# Antibody Fv mutations against an extracellular globin from Ridgeia piscesae

A glutamine on one helix of the target, an extracellular globin from Ridgeia piscesae, lay where both chains of the starting antibody Fv reached it. Every structure and binding outcome here came from computation, and none from measurement.

Target sequence: MQLFITVLACVLAAANAESSVCCSYGDSRVVMAQWDAVFTASNGGKVTTGYALFSRLFELAPGAKDLFSRVNVGDMRSPQFSAQMVRVMTGLDLALNALADQPLLESLTGHMAAQHAARPGVTVDGFRMMEQSIMEIMPQLIDNFNPDAWSNCLHGVIDGISNGLS

Starting Fv: VH: EVKLVESGGGLVKPGGSLKLSCAASGFDVDWHDLSWVRQTADKRLEWVASIDSDGKATYSGSVKGRFTISRDIARNILYLQMSSLRSEDTAMYYCARQALVLNQFDYWGQGTLVTVSA VL: DVVVTQTPLSLPVSLGDQASISCRSSQSVVDDDGRNLLEWYLQKPGQSPKLLIYKASTRYSGVPDRFSGSGSGTDFTLKISRVEAEDLGVYYCFQSNHSPPTFGGGTKLEIK

Co-folded model of the target and the binder:
């Protein structure tokens, strides 16, 4: 069971050939610690970080705005869109805190993948653009950001969540 | 694609006025802090003015009282109204966008040339 | 105003050489959170400036890893490990910790 889950995570990372193959235990601990500092920041850190992530996502993939029309994406300072940003940040927090627990990570990303597979317009390219947004924003927020650890671990999470999309 | 396009430069006599425009696309001008930065013939760069996402303006000492930064959110345009122009205001004027977190200039326009000459 | 001094003013190199540019601020650029608010920009001939490095040492997206920034407080360095033809132009450091924010005078990287 653990060997199969570990092999699956490596296979997903290897399918992208352009980055490191696996999220090591050491990498996972670095990402979890650096993320915790961002996610638990006071003064509305979840909303502020979500705002930066979504703003950059929409620059990279303008069509992605259409997926958020029901939450008032036309006014990203609105309470409706702020709540959506917190929901996404909380989902990312759940996935990143499971990095060192492969059965839990597989369960979480599998459920997220099933939820997204049911939504029209959600694509692998959209999740790749969210991955790029995260990799561009986190270095601005994190002292001594570790790009290799984040790339190794985040890619696998995003691949897991986008599994089964077109 | 994020893009900034300046216009409105030209030749003007000392004491004259010009209004520069910066058409923004790919983002909304009220989401980011925005700046005007100028480059003189000797290639030196000087920050001129900024407007924050709430519309609050700040100015360099060399232009305060003579220049006004403003924006039109509906048209997505940043402006620089220049008055009482001097020969030392001769420069290439760039519109620059500031990043959301640390305010670095992540996108620049191509510039518009202002020449102040008798 | 905070004076930002760059050295050298001109840096002739051969392709493949290492290049090093110095930036000194007359006051510390460290903000209340301990971050060095110092940036490096490259202006290639005929182009507008483009961001290379922010927070003294963080590469902007798409910037090759042959560029590295270092330093803290008042003294900063940009290094290019192997100069390529596309790296030629004028490099500026910029501090934004003190108002007004100020640029260095520029360093022209050019072929010998």
């Amino acid at each position: 069971m653990q060997l199969f889950i570990t092999v699956l995570a490596c296979v997903l990372a290897a399918a992208n050939a352009e980055s490191s193959v696996c999220c090591s235990y050491g990498d996972s601990r670095v990402v979890m610690a650096q993320w915790d500092a961002v996610f638990t920041a006071s003064n509305g850190g979840k909303v502020t970080t979500g705002y930066a992530l979504f703003s950059r996502l929409f620059e990279l993939a303008p069509g992605a705005k259409d997926l958020f029309s029901r939450v008032n994406v036309g006014d990203m300072r609105s309470p409706q869109f702020s709540a959506q940003m917190v929901r996404v940040m909380t989902g990312l927090d759940l996935a990143l805190n499971a990095l060192a627990d492969q059965p839990l990570l597989e369960s979480l990303t599998g459920h997220m993948a099933a939820q997204h597979a049911a939504r029209p317009g959600v694509t692998v390219d959209g999740f790749r653009m969210m991955e790029q947004s995260i990799m561009e924003i986190m270095p601005q927020l994190i002292d001594n950001f570790n790009p290799d650890a984040w790339s190794n671990c985040l890619h696998g999470v995003i691949d897991g969540i986008s599994n089964g999309l077109s | 694609e994020v893009k900034l396009v300046e216009s409105g430069g030209g030749l003007v006599k000392p004491g004259g006025s010009l209004k520069l425009s910066c058409a923004a696309s790919g983002f909304d001008v009220d989401w980011h802090d925005l700046s005007w930065v100028r480059q003189t013939a000797d290639k030196r760069l000087e920050w001129v003015a900024s407007i924050d996402s709430d519309g609050k303006a700040t100015y360099s000492g060399s232009v305060k009282g003579r220049f006004t930064i403003s924006r039109d959110i509906a048209r997505n345009i940043l402006y620089l109204q220049m008055s009482s122009l001097r020969s030392e205001d001769t420069a290439m004027y760039y519109c620059a966008r500031q990043a959301l977190v640390l305010n670095q200039f992540d996108y620049w326009g191509q510039g518009t040339l202002v020449t102040v000459s008798a | 105003d905070v004076v930002v001094t760059q050295t050298p003013l001109s840096l002739p190199v051969s392709l493949g050489d290492q290049a090093s540019i110095s930036c000194r601020s007359s006051q510390s650029v460290v903000d209340d959170d301990g971050r060095n608010l110092l940036e490096w920009y490259l202006q290639k001939p005929g182009q507008s400036p483009k961001l290379l490095i922010y927070k003294a040492s963080t590469r902007y997206s798409g910037v090759p890893d042959r560029f590295s920034g270092s330093g803290s407080g008042t003294d900063f360095t940009l290094k290019i490990s192997r100069v390529e033809a596309e790296d030629l132009g004028v490099y500026y450091c910029f501090q934004s910790n003190h108002s007004p924010p100020t640029f260095g005078g520029g360093t022209k990287l050019e072929i010998k």

Residues were numbered sequentially along each chain. Binder residues are labelled heavy or light, and each step was compared with the parent, the best design up to that point.

## 1. Heavy p.Ser53Asp

With heavy p.Ser53Asp, the complex was predicted to be about as stable as before. Both side chains only grazed target Arg77 from CDR-H2, so the added negative charge formed no salt bridge. The parent was kept.

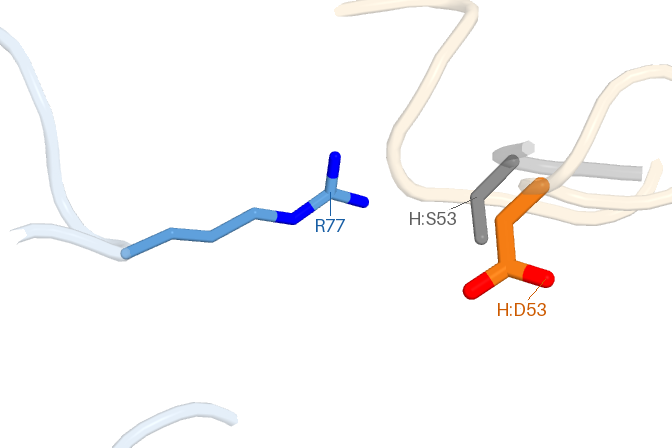
Heavy p.Ser53Asp near target Arg77, with the old side chain gray, the new one orange and target residues blue. Throughout, dashed lines are the polar contacts of just the one model drawn; a bond that most other predictions lack is treated as absent in the text.

## 2. Heavy p.Trp31Leu, p.His32Tyr, p.Arg97Asn; light p.Thr58Arg

The expectation for these four mutations was much weaker binding. Heavy Trp31 had rested against target Tyr51, Met76 and Arg77, and heavy Arg97 had formed a salt bridge with target Glu59; the other two positions were marginal. Neutral asparagine could not replace that charge pair, a possible cause, but the variant had no reliable placement to inspect and was dropped.

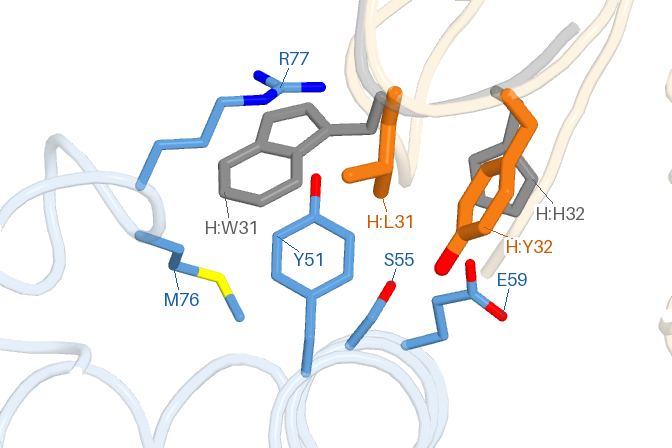
Heavy p.Trp31Leu and p.His32Tyr, overlaid on the parent's pose, with target Tyr51, Ser55, Glu59, Met76 and Arg77.

## 3. Heavy p.Phe27Lys, p.Asp30Trp, p.Leu102Gln, p.Tyr107Trp

This variant was modelled as binding far worse. In CDR-H3, heavy Leu102 had packed against target Gln140 and heavy Tyr107 had hydrogen-bonded to target Arg56. The two CDR-H1 residues had only brushed the target. Losing the tyrosine hydroxyl may have mattered, but the pose became too uncertain to tell, and the parent stayed.

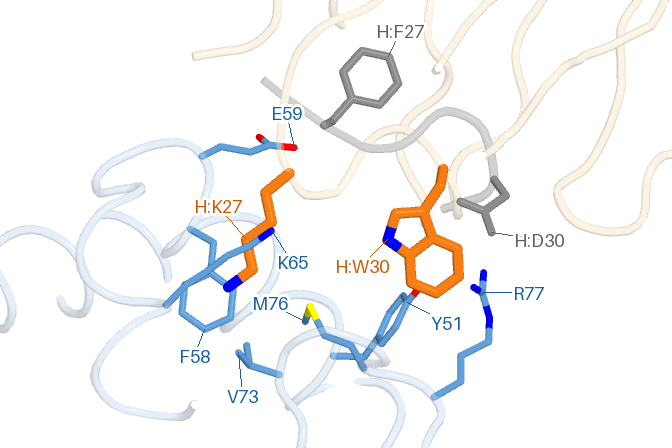
Heavy p.Asp30Trp and p.Phe27Lys, overlaid on the parent's pose, with target residues including Glu59 and Arg77.

## 4. Heavy p.Arg97Leu, p.Tyr107Trp; light p.Arg35Lys, p.Tyr54Asn

Predicted binding fell steeply after these mutations. They removed the groups that had bonded to target Glu59 and Arg56, along with the light Tyr54 ring that had lain against target Gln140. Light Arg35 had hardly reached target Asp143. No dependable pose emerged to apportion the loss, and the set was discarded.

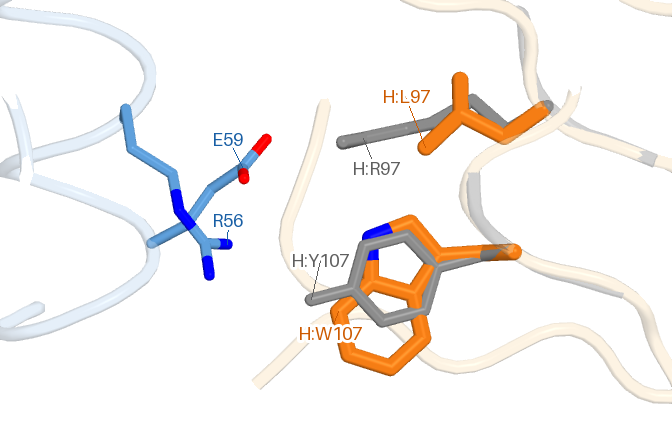
Heavy p.Tyr107Trp and p.Arg97Leu, overlaid on the parent's pose, with target Arg56 and Glu59.

## 5. Heavy p.Asp30Glu; light p.Lys55Phe

This pair was predicted to be highly detrimental to binding. Light Lys55, in CDR-L2, had hydrogen-bonded to the backbone of target Pro139 and Ile142, which a phenylalanine side chain cannot do. That seemed a likelier cause than lengthening heavy Asp30, which only skimmed target Arg77, though neither was tested alone. The variant lacked a trustworthy pose and was set aside.

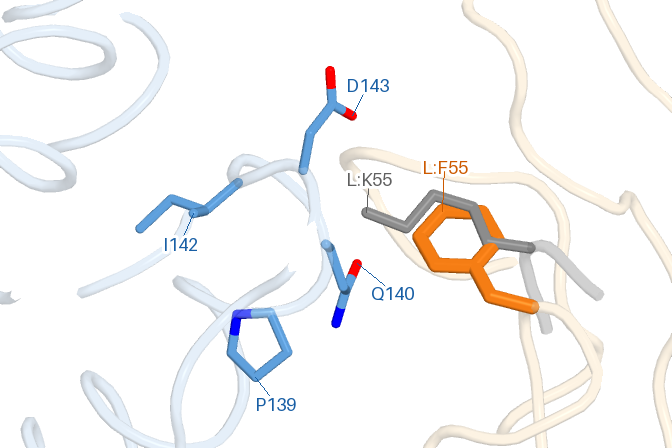
Light p.Lys55Phe with target Pro139, Gln140, Ile142 and Asp143.

## 6. Heavy p.Leu100Ile, p.Val101Ile

Once the binder acquired both isoleucines, the modelled complex was more stable. Heavy Ile100 kept leucine's packing against target Tyr51 and Ala52. Heavy Ile101, one carbon larger than valine, retained target Gln140 and Leu141 and also reached Ala52. The CDR-H3 tip probably filled the space between these helices better, and the pair entered the parent together.

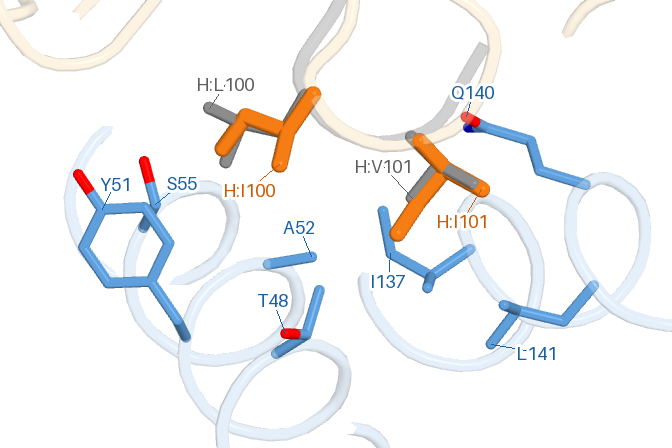
Heavy p.Val101Ile and p.Leu100Ile with target residues including Tyr51, Ala52, Gln140 and Leu141.

## 7. Light p.Tyr54His

Light p.Tyr54His was expected to weaken binding. This framework tyrosine had covered target Pro139 and Gln140, whereas the smaller histidine reached only Gln140. Heavy Gln104 and light Lys55 gained hydrogen bonds to target Gln140, the lysine also paired with target Asp143, and heavy Arg97 no longer crowded target Arg56. These gains apparently did not offset the lost ring packing on proline, so tyrosine stayed.

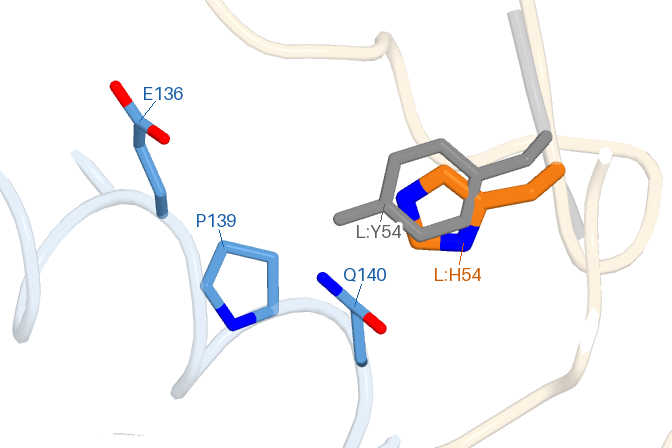
Light p.Tyr54His with target Glu136, Pro139 and Gln140.

## 8. Heavy p.Asp33Ala

The heavy p.Asp33Ala variant was computed to bind about as well as the parent. Neither residue made lasting contact with the target from this CDR-H1 position, which probably explained the indifference. The mutation was not adopted.

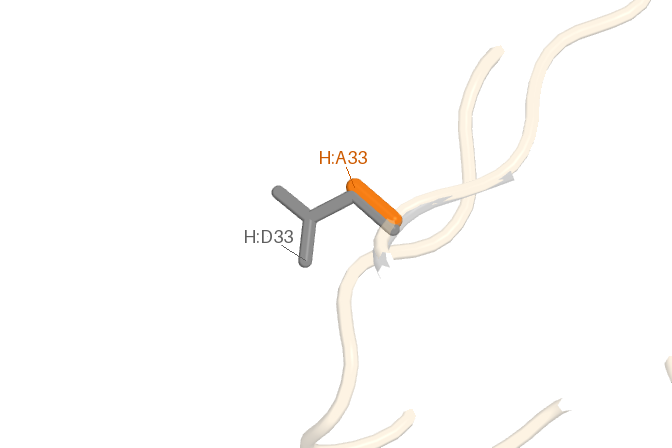
Heavy p.Asp33Ala, with no target residue close enough to draw.

## 9. Heavy p.Trp31Met

After heavy p.Trp31Met, predicted binding moved upward. Tryptophan had packed against target Tyr51 and Met76; methionine kept both and added Ser55. Its slim, flexible chain may have followed this surface more closely than a rigid double ring. This variant became the parent.

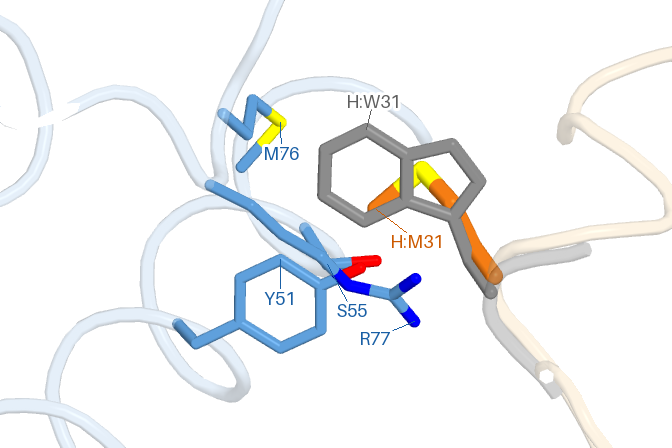
Heavy p.Trp31Met with target Tyr51, Ser55, Met76 and Arg77.

## 10. Heavy p.Ile100Thr; light p.Tyr54Gly

Together, these mutations were predicted to harm binding severely. Threonine put a smaller, polar side chain where heavy Ile100 had met target Tyr51 and Ala52, and glycine removed the ring covering target Pro139 and Gln140. Either loss of packing could have been responsible. The variant could not be placed with confidence and was rejected.

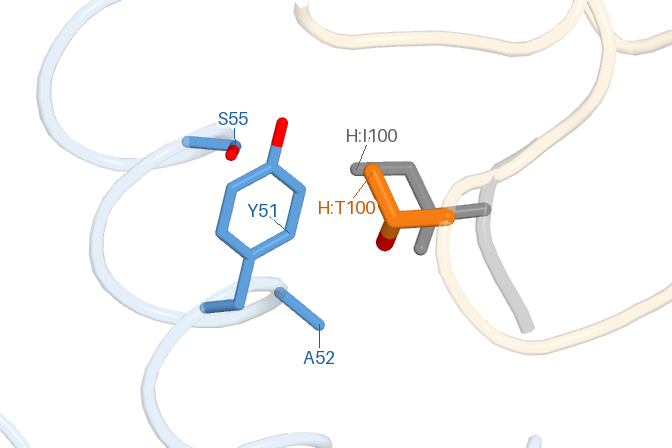
Heavy p.Ile100Thr with target Tyr51, Ala52 and Ser55.

## 11. Heavy p.Ile101Leu

With heavy p.Ile101Leu, the computed stability of the complex was essentially unchanged. Leucine let go of target Gln140 but still packed against Ala52 and Leu141, suggesting that nonpolar bulk mattered more here than branching. Isoleucine was retained.

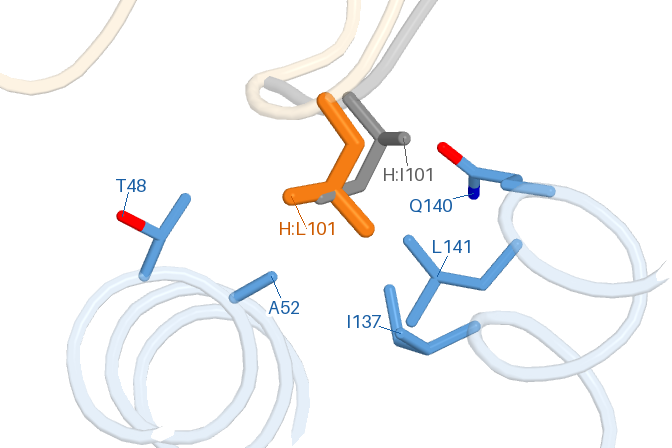
Heavy p.Ile101Leu with target Thr48, Ala52, Ile137, Gln140 and Leu141.

## 12. Heavy p.Val29Phe, p.Asp54Lys, p.Gln104Met; light p.Asp33Lys

This set was expected to strengthen binding. Heavy Met104 packed against target Gln140, which glutamine had only brushed. Light Lys33 came just within reach of the oppositely charged target Asp143, while heavy Phe29 and Lys54 made no persistent target contact.

Elsewhere, heavy Phe27 settled against target Glu59, and heavy Asp28 gained a hydrogen bond to target Ser55 and a salt bridge with Lys65, although heavy Ile100 lost target Tyr51. A shift in CDR-H1 may therefore have contributed. No mutation could be credited alone, and all four joined the parent.

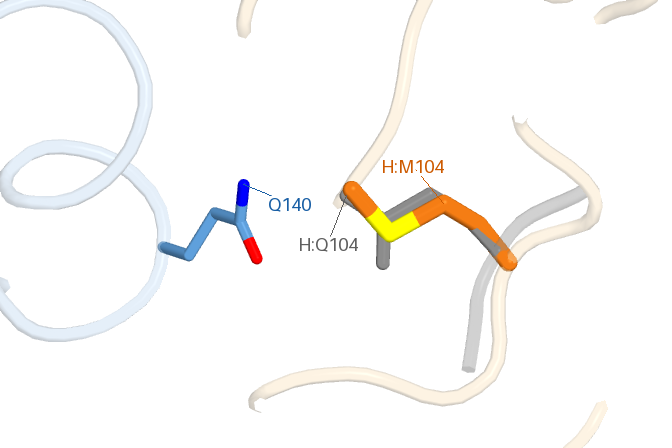
Heavy p.Gln104Met with target Gln140.

## 13. Heavy p.His32Phe, p.Ala99Gly

The double variant bound about as well in the prediction. Heavy Phe32 packed against target Ser55, which histidine had only grazed, while heavy Gly99 gave up alanine's faint contact with target Gln140. Heavy Asp28 lost its hydrogen bond to target Ser55, and light Lys55 its packing on target Gln140. Gains and losses may have cancelled, and the parent stood.

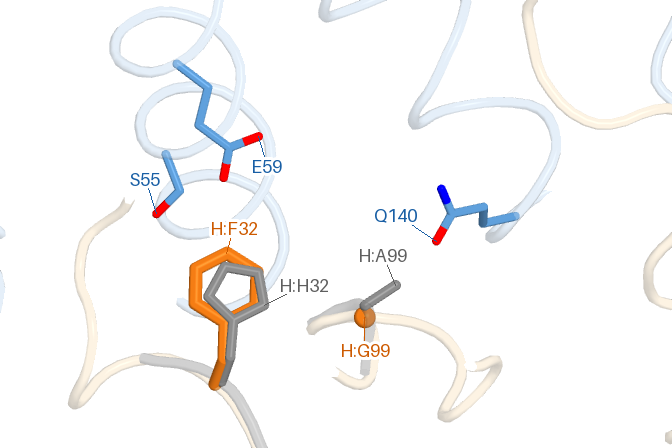
Heavy p.His32Phe and p.Ala99Gly with target Ser55, Glu59 and Gln140.

## 14. Heavy p.Gly26Phe, p.Leu102Phe, p.Tyr107Arg; light p.Thr58Asp

Modelled binding declined with these mutations. Heavy Phe102 still packed against target Gln140 and added a backbone hydrogen bond, while heavy Phe26 and light Asp58 remained peripheral. Heavy Arg107, however, replaced the hydrogen bond to target Arg56 with a nearby like charge. That repulsion was a plausible but unisolated cause, and the set was not kept.

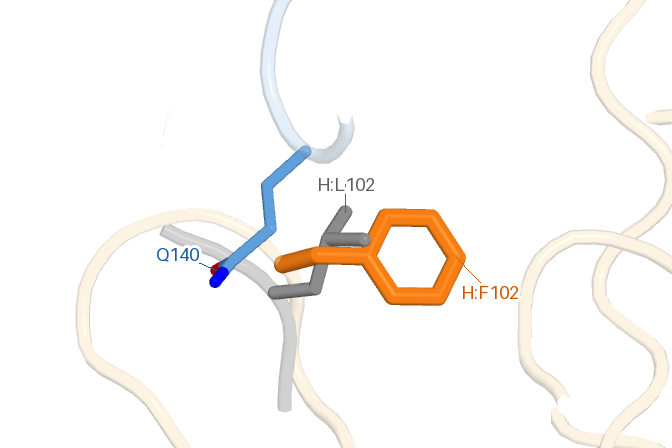
Heavy p.Leu102Phe with target Gln140.

## The final design

The best design came from step 12 and was predicted to bind far better than the start, with a confidently modelled interface. It carried heavy p.Val29Phe, p.Trp31Met, p.Asp54Lys, p.Leu100Ile, p.Val101Ile and p.Gln104Met, plus light p.Asp33Lys.

Final Fv: VH: EVKLVESGGGLVKPGGSLKLSCAASGFDFDMHDLSWVRQTADKRLEWVASIDSKGKATYSGSVKGRFTISRDIARNILYLQMSSLRSEDTAMYYCARQAIILNMFDYWGQGTLVTVSA VL: DVVVTQTPLSLPVSLGDQASISCRSSQSVVDDKGRNLLEWYLQKPGQSPKLLIYKASTRYSGVPDRFSGSGSGTDFTLKISRVEAEDLGVYYCFQSNHSPPTFGGGTKLEIK

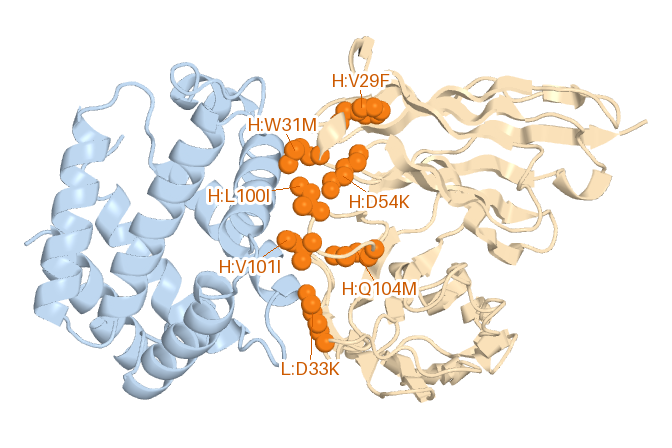
The final complex, with the target pale blue, the binder pale orange and side chains that differ from the start as orange spheres.

## What the target favored

The predictions favored nonpolar packing at the centre: isoleucine at heavy 100 against target Ala52, and isoleucine or leucine at heavy 101 against target Ala52 and Leu141. Target Gln140 was enclosed by heavy Leu102, heavy Met104 and light Tyr54, whose ring also covered target Pro139. Beside target Tyr51, methionine was preferred to tryptophan at heavy 31.

Around this core, the favored design paired heavy Arg97 with target Glu59, and heavy Asp28 with target Lys65 and Ser55. Hydrogen bonds joined heavy Tyr107 to target Arg56, light Ser61 to target Glu136, and light Lys55 to the backbone of target Pro139 and Ile142.

The predictions argued against shrinking light Tyr54. On the weaker evidence of combined mutations, they also disfavored replacing heavy Arg97, heavy Tyr107 or light Lys55, making heavy 100 polar, or adding positive charge beside target Arg56.